Biochemist: The target is a CesT family type III secretion system chaperone from an unclassified Bordetella.

Target sequence: MLTNVDPRAVLRKFGQGIGLTDLALDAEGHCYLSFDEMVVEIRLHEEAGRFTASSQIATLPPKAGELLLTRYHALNYLGLVMGSGAIGADPSTLAVHYLQHIPLRGLDETIFSKAMTMMVNRVEKLTHWLATEPPEAAVSSENERMNAFMLSLHA

Starting minibinder: MIVELLILGDLVRVRLSRAARVENPFGKPRRIYAVIPVSMDPSLSPEEKERQRRELRRIFAEAARRRSPDDDDPESVARAMREVAAERAR

The two are predicted to dock like this:
Amino acid sequence: MLTNVDPRAVLRKFGQGIGLTDLALDAEGHCYLSFDEMVVEIRLHEEAGRFTASSQIATLPPKAGELLLTRYHALNYLGLVMGSGAIGADPSTLAVHYLQHIPLRGLDETIFSKAMTMMVNRVEKLTHWLATEPPEAAVSSENERMNAFMLSLHA
Amino acid sequence: MIVELLILGDLVRVRLSRAARVENPFGKPRRIYAVIPVSMDPSLSPEEKERQRRELRRIFAEAARRRSPDDDDPESVARAMREVAAERAR
């Protein structure tokens, strides 16, 4: 961590800009924000030089089939390739999360706010798409739908 | 507006606050709340703290879903969080 950025000050200034004058991380670098019913967990990983923002986008069934699991692996691959973020399931809760890293290098409240805007918009679109577009057994059709959706997420 | 509450069997003290409505860059007007776990019972192991954070996230999310469009009072959200926590403990 060789930056001049004060990440706690960045978060505080972001909060002031949206009317949360007391927004802060706890002593261990955590806080939660809600945007209507969407909850975003913010964690500071200072030694790794980044914030992590994460939000649940789906819940796996107790016995998820191969088709559904393959869909999530493919979505994670496309998200990483297209530069949006990562998708993974918490094994203890079966909650599927979308995660974005926000690097500390060069970070200010404007960049943080843009990252949060992208985060919120992407989570909303991912959650909706996953709820309304069940996976298809026809692999070529599923791949076409997934690629088109992921490209639109990055437009 | 700020509310503090003890939750998760009194193991976690949280501060809940509501953002003033502003023109928001998130694509549409939204109700924005923050929850900060200001303290956790110091006897909890790191693994136990992580479990409590996951549970807090779930409780906050469910309370946010239960909130009426006409009810943006932080005390109402805190009440919902307490209700959800009690239900999940049964």

Structural biologist: Every structure and effect discussed here is a computed prediction, not a measurement.

Biochemist: What does S17N/R31I/I32H do to the starting binder, our first reference?

Structural biologist: Binder S17 hydrogen-bonds to target D22, R31 pairs its backbone with target D36, and I32 rests against target I18 and F35. The variant is far less likely to bind, by the model, and is dropped. It has no reliable pose. Polar histidine may suit that greasy patch poorly, but no single edit can be blamed.

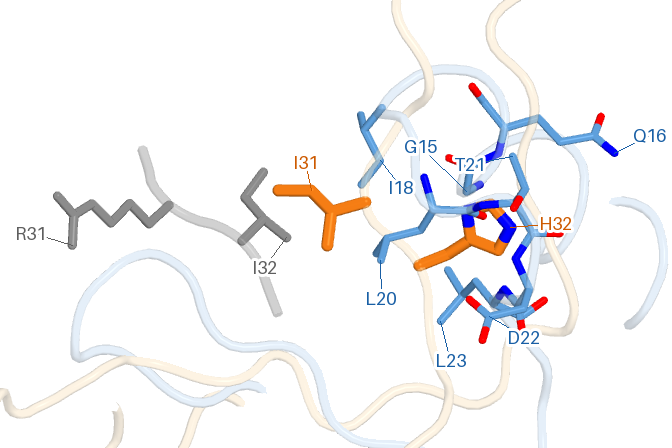
I32H and R31I overlaid on the reference pose near target I18, L20 and D22, with old side chains gray, new ones orange and target residues blue. Only one of the repeated predictions is pictured each time, with dashes for its possible hydrogen bonds; a bond that most other predictions lack is treated as absent in the text.

Biochemist: What about K28T/R53Y/A64K?

Structural biologist: Binder K28 forms a salt bridge with target E124. On the helix, R53 bridges target D26 and E28 and contacts H30 and Y32, while A64 touches target E37. The predicted effect is strongly negative, so the reference stays. The model cannot place this variant confidently; losing charge pairs on an acidic surface is one plausible cause.

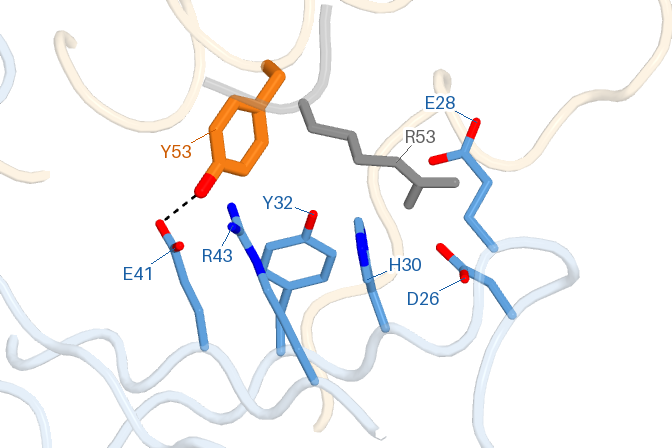
R53Y beside target D26, E28, H30 and Y32.

Biochemist: And K49R alone?

Structural biologist: K49, on the binder helix, pairs with target E28. The edit is predicted to impair binding severely and is discarded. Arginine keeps the positive charge, and with no dependable pose, the contacts leave this unexplained.

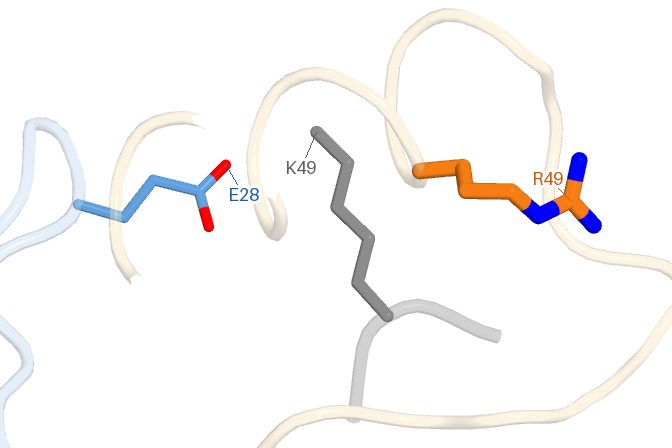
K49R overlaid on the reference pose near target E28.

Biochemist: How does F26T/I32F/E50D fare?

Structural biologist: Binder loop residue F26 lies against target F14, F35, M116, T117 and V120. I32 touches target I18 and F35, and E50 bridges target R43. This round is predicted to diminish binding greatly, so the reference holds. F32 keeps both partners, but T26 only grazes target N121 and E124, D50 loses the bridge, and several contacts elsewhere go. Withdrawing an aromatic ring from a hydrophobic patch probably contributes.

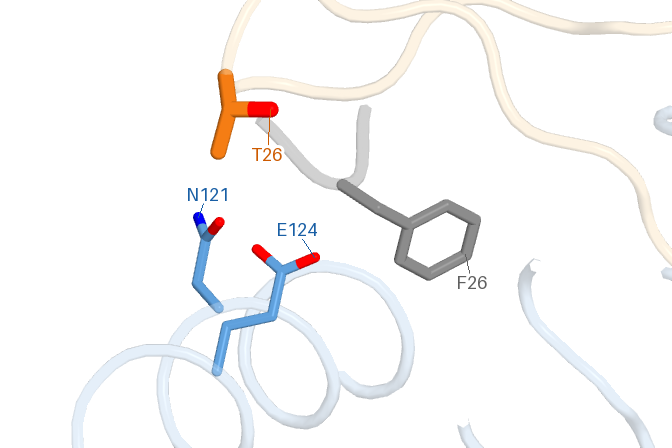
F26T near target N121 and E124, with the old binder overlaid on the new pose.

Biochemist: What happens with L56Y?

Structural biologist: Binder L56 leans from the helix onto target Y32. The predicted effect is sharply negative, and leucine stays. No trustworthy pose emerges, though a larger, more polar side chain might fit poorly against that ring.

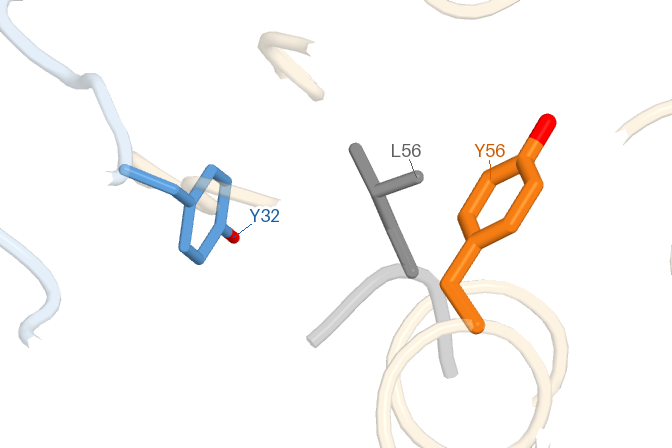
L56Y overlaid on the reference pose beside target Y32.

Biochemist: And A20W/Y33I/R53N?

Structural biologist: Binder A20 and Y33 make backbone hydrogen bonds with target G19 and S34, respectively; R53 engages target D26, E28, H30 and Y32. By the model, this variant is much less likely to bind, and it is set aside. W20 has no stable contact, I33 retains the backbone pairing, and N53 keeps only a hydrogen bond to target Y32. Short, neutral asparagine cannot replace arginine's salt bridges, which may account for part of the loss.

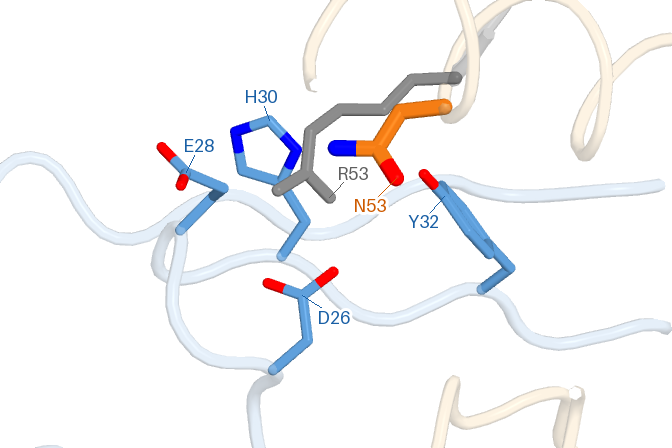
R53N with target D26, E28, H30 and Y32.

Biochemist: What comes of Y33R/V35T/R58D?

Structural biologist: Binder Y33 and V35 pair with the target strand at S34 and Y32, and R58 touches target T93. The round is predicted to impair binding heavily and is not kept. Its pose is uncertain. Threonine may weaken nonpolar packing on target Y32, and aspartate adds negative charge toward an acidic face, but these are guesses.

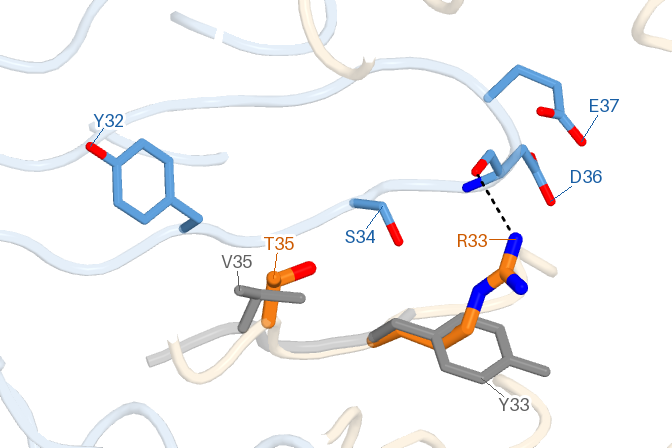
Y33R and V35T near target Y32, S34, D36 and E37.

Biochemist: How about R15Q/V35L/A64L?

Structural biologist: Binder R15 bridges target D22, V35 pairs with and presses against target Y32, and A64 touches target E37. Together the edits are predicted to improve binding, giving a new reference. L35 preserves valine's contacts, while Q15 and L64 only skim the target. Binder R31 gains salt bridges to target D36 and E37, and I36 reaches target L23, although A61 leaves target V39. The benefit may come from these indirect adjustments.

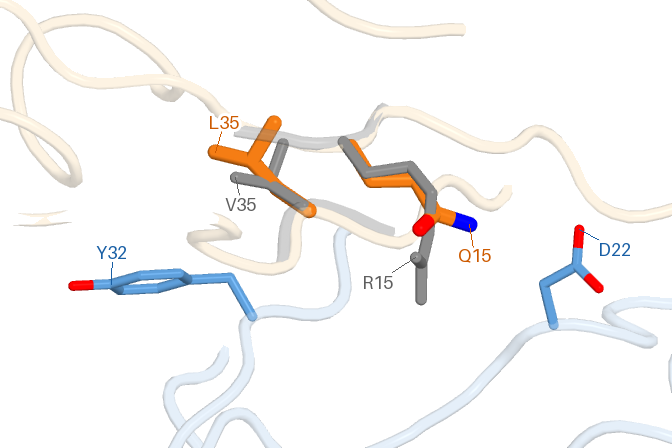
V35L and R15Q with target Y32 and D22.

Biochemist: What does P37V do on that background?

Structural biologist: Binder P37, in the pairing strand, sits against target D26 and Y32. The predicted effect is positive, and valine joins the reference. It retains only the D26 contact, so added contacts are not the explanation. Valine may simply suit a strand better than proline does.

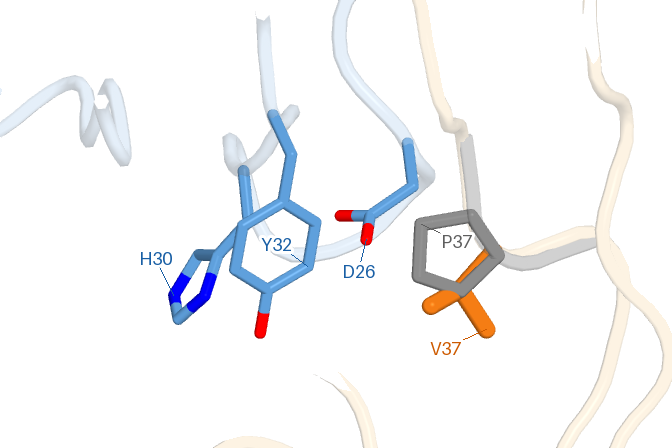
P37V near target D26, H30 and Y32.

Biochemist: And E4P?

Structural biologist: E4, in the binder's first strand, has no lasting target contact. Predicted binding is about the same, so the reference is unchanged. Proline makes no contact either, which probably explains the indifference.

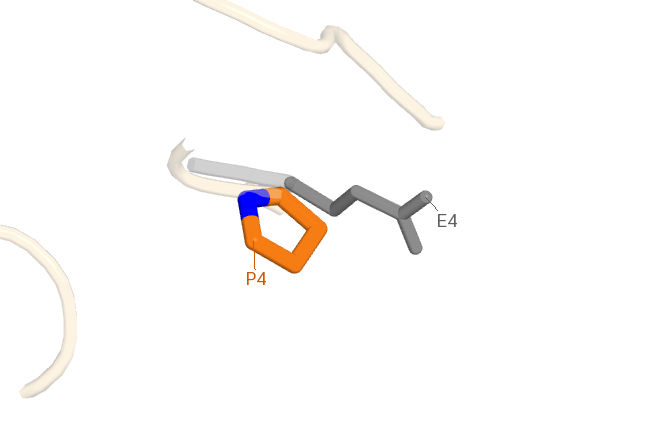
E4P, with no target residue close enough to be drawn.

Biochemist: What about D10S/E23P/N24G?

Structural biologist: None of these binder residues, D10 in a strand and the others in a loop, steadily touches the target. The predicted effect is neutral, and the edits are left behind. Their replacements also stay off the interface, and binder L64 slips from target E37 at no evident cost.

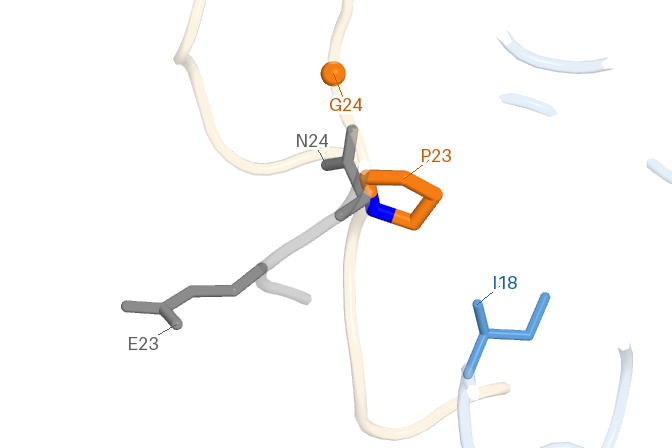
E23P and N24G near target I18, with the old binder overlaid on the new pose.

Biochemist: How does R31K/L35I/R57F turn out?

Structural biologist: Binder R31 holds target D36 through backbone bonds and a salt bridge, L35 pairs with target Y32, and R57 contacts target Y32 and H97. The variant is about as likely to bind, by the model, so the reference stands. Both backbone pairings survive, but the bridge goes. F57 spreads over target Y32, V39, E41, S55, Q56 and H97; that broader packing may offset lost polar interactions.

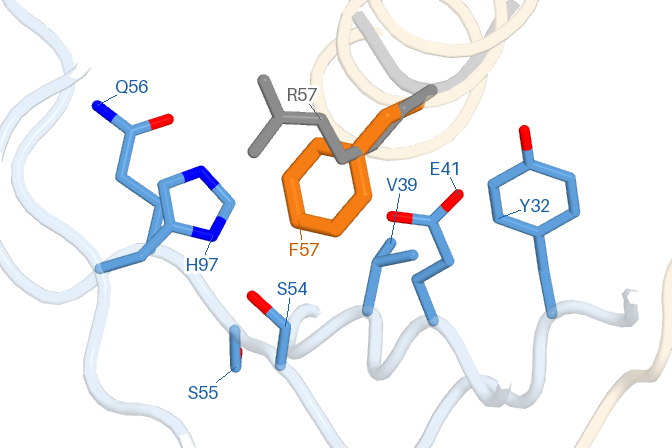
R57F among target Y32, V39, E41, Q56 and H97.

Biochemist: And R31K/I32D/I36V?

Structural biologist: Along the binder strand, R31 holds target D36, I32 touches target F35, and I36 covers target L23, A24 and D26. This combination is predicted to diminish binding steeply and is dropped. K31 loses the backbone pairing and salt bridge, V36 keeps only target D26, and D32 lies against target F35, close to the like-charged D36. Since R31K was tolerated in the previous round, I suspect charge repulsion, perhaps compounded by reduced packing at binder position 36.

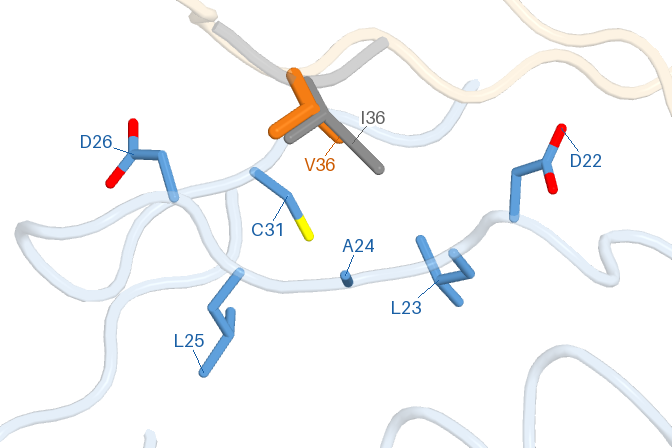
I36V near target L23, A24, D26 and C31.

Biochemist: What follows from R18P/K28R/P29E?

Structural biologist: All are in binder loops: R18 brushes target G19 and L20, K28 bridges target E124, and P29 has no steady partner. The round is predicted to boost binding and becomes the reference. R28 bridges both target D36 and E124, while P18 and E29 make only glancing contact. Binder A20 settles against target G19 and L20, and F26 trades target F14 and M116 for I18. Arginine's broad charged group plausibly suits the two acids, though its contribution is not isolated.

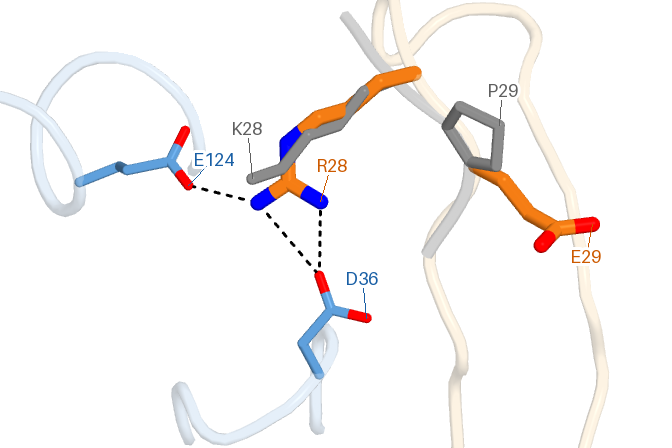
K28R and P29E with target D36 and E124.

Biochemist: What does R31G do?

Structural biologist: In this reference, binder R31 holds target D36 through backbone hydrogen bonds. Glycine is predicted to impair binding, so arginine stays. G31 loses those bonds and merely grazes target S34, and neighboring binder R30 loses its bridge to target E124. Glycine's flexibility may loosen the strand, so even a backbone contact can depend on the residue chosen.

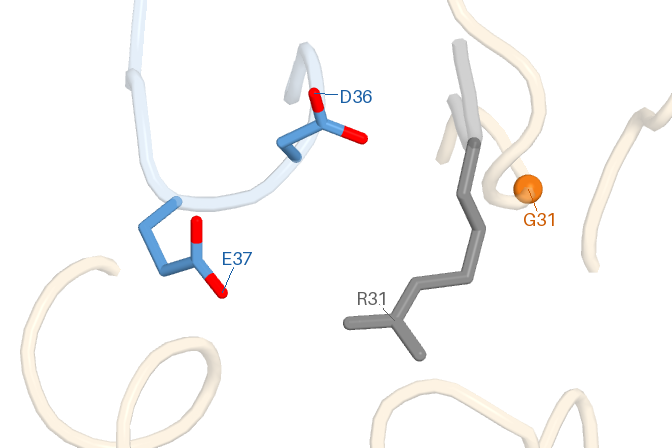
R31G beside target D36 and E37.

Biochemist: And R57P?

Structural biologist: Binder R57 now lies against target Y32, V39 and H97 and hydrogen-bonds to Q56 and H97. Predicted binding hardly changes, and the reference is retained. Proline still touches target Y32 and V39. Arginine's hydrogen bonds appear dispensable, although proline's usual disruption of helices remains a reason for caution.

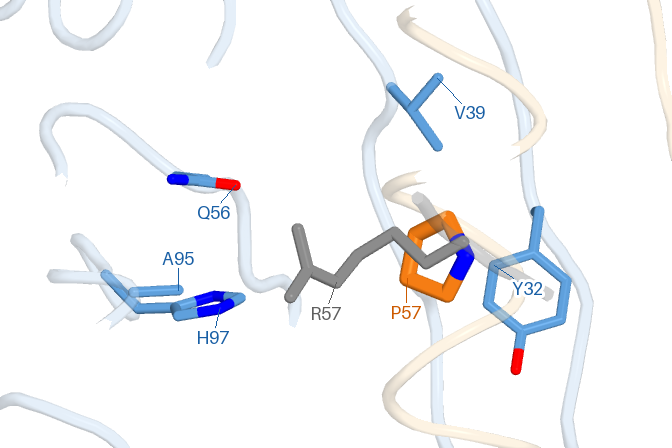
R57P near target Y32, V39, Q56 and H97.

Biochemist: How about L11P/I36Q/R57A?

Structural biologist: Binder L11 has no stable partner, I36 now touches target C31, and R57 has the contacts just described. The predicted effect is negligible, so none is adopted. P11 stays off the interface, Q36 lightly brushes the region around target D26, and A57 touches target Y32 and E41. Again, binder position 57 seems not to need a long side chain.

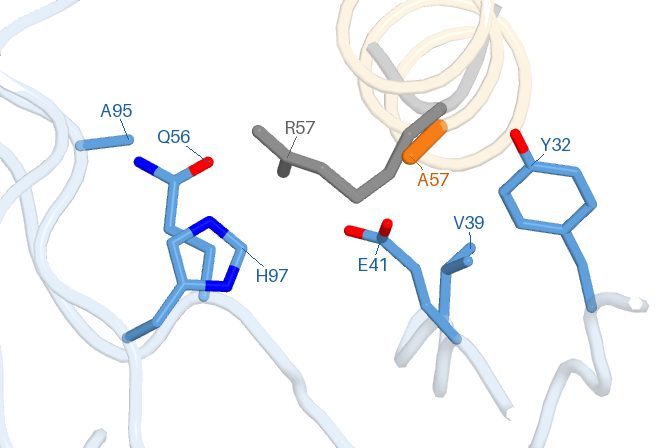
R57A with target Y32, V39, E41 and H97.

Biochemist: What happens with A20V/E50D/L64Q?

Structural biologist: Binder A20 rests on target G19 and L20, E50 bridges target R43, and L64 skims the area around target E37. By the model, binding is about equally likely, and the reference remains. V20 and D50 preserve their predecessors' contacts, while Q64 hydrogen-bonds to target S34. Losses elsewhere, including binder R53's hydrogen bond to target H30, may cancel that gain. The tolerance of E50D here suggests it was not the main problem in F26T/I32F/E50D, though the background differs.

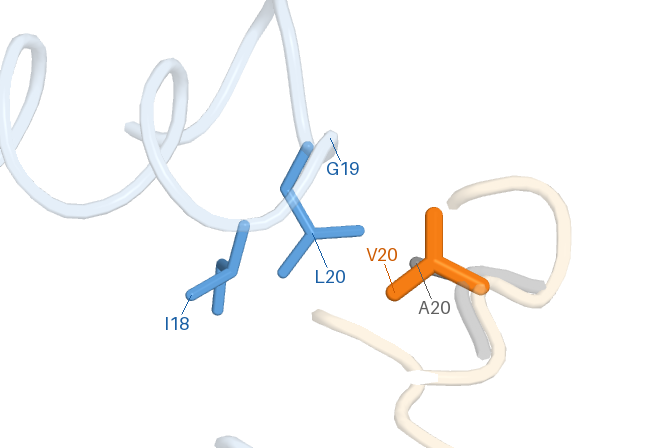
A20V near target I18, G19 and L20.

Biochemist: Which design comes out best overall?

Structural biologist: The one carrying R15Q/R18P/K28R/P29E/V35L/P37V/A64L. It is far more likely to bind than the start, by the model, and its interface is confidently predicted.

Final sequence: MIVELLILGDLVRVQLSPAARVENPFGRERRIYALIVVSMDPSLSPEEKERQRRELRRIFAEALRRRSPDDDDPESVARAMREVAAERAR

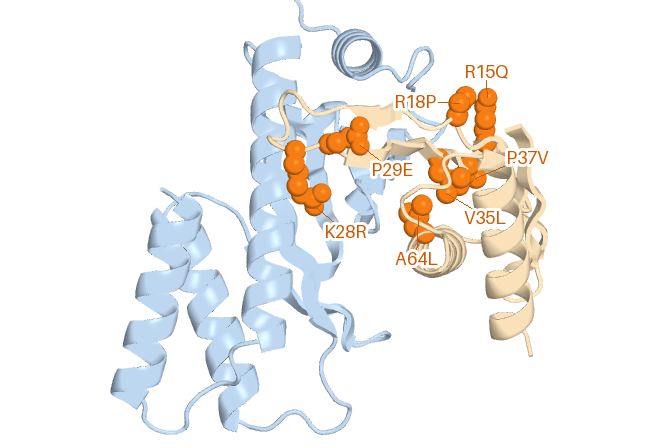
The whole final complex, with the target pale blue, the binder pale orange and side chains that differ from the start as orange spheres.

Biochemist: So what does this target want from a binder?

Structural biologist: The predictions favor a strand whose positions 31, 33 and 35 pair with the target backbone at D36, S34 and Y32. They favor arginine over glycine at 31, an aliphatic side chain at 35, and valine over proline at 37. Alongside, aromatic binder F26 and hydrophobic I32 cover target I18 and F35. Polar replacements there fare poorly, though they always came with other edits.

Around that core, the model prefers complementary charge: binder R28 and R30 facing target D36 and E124, K49 facing target E28, R53 facing target D26, and an acid at 50 facing target R43. On the helix, binder L56 and F60 rest against target Y32. Position 57 accepts very different side chains despite its many contacts, and 64 tolerates leucine or glutamine. The clearest edits to avoid are K49R, L56Y and R31G, each predicted to impair binding on its own.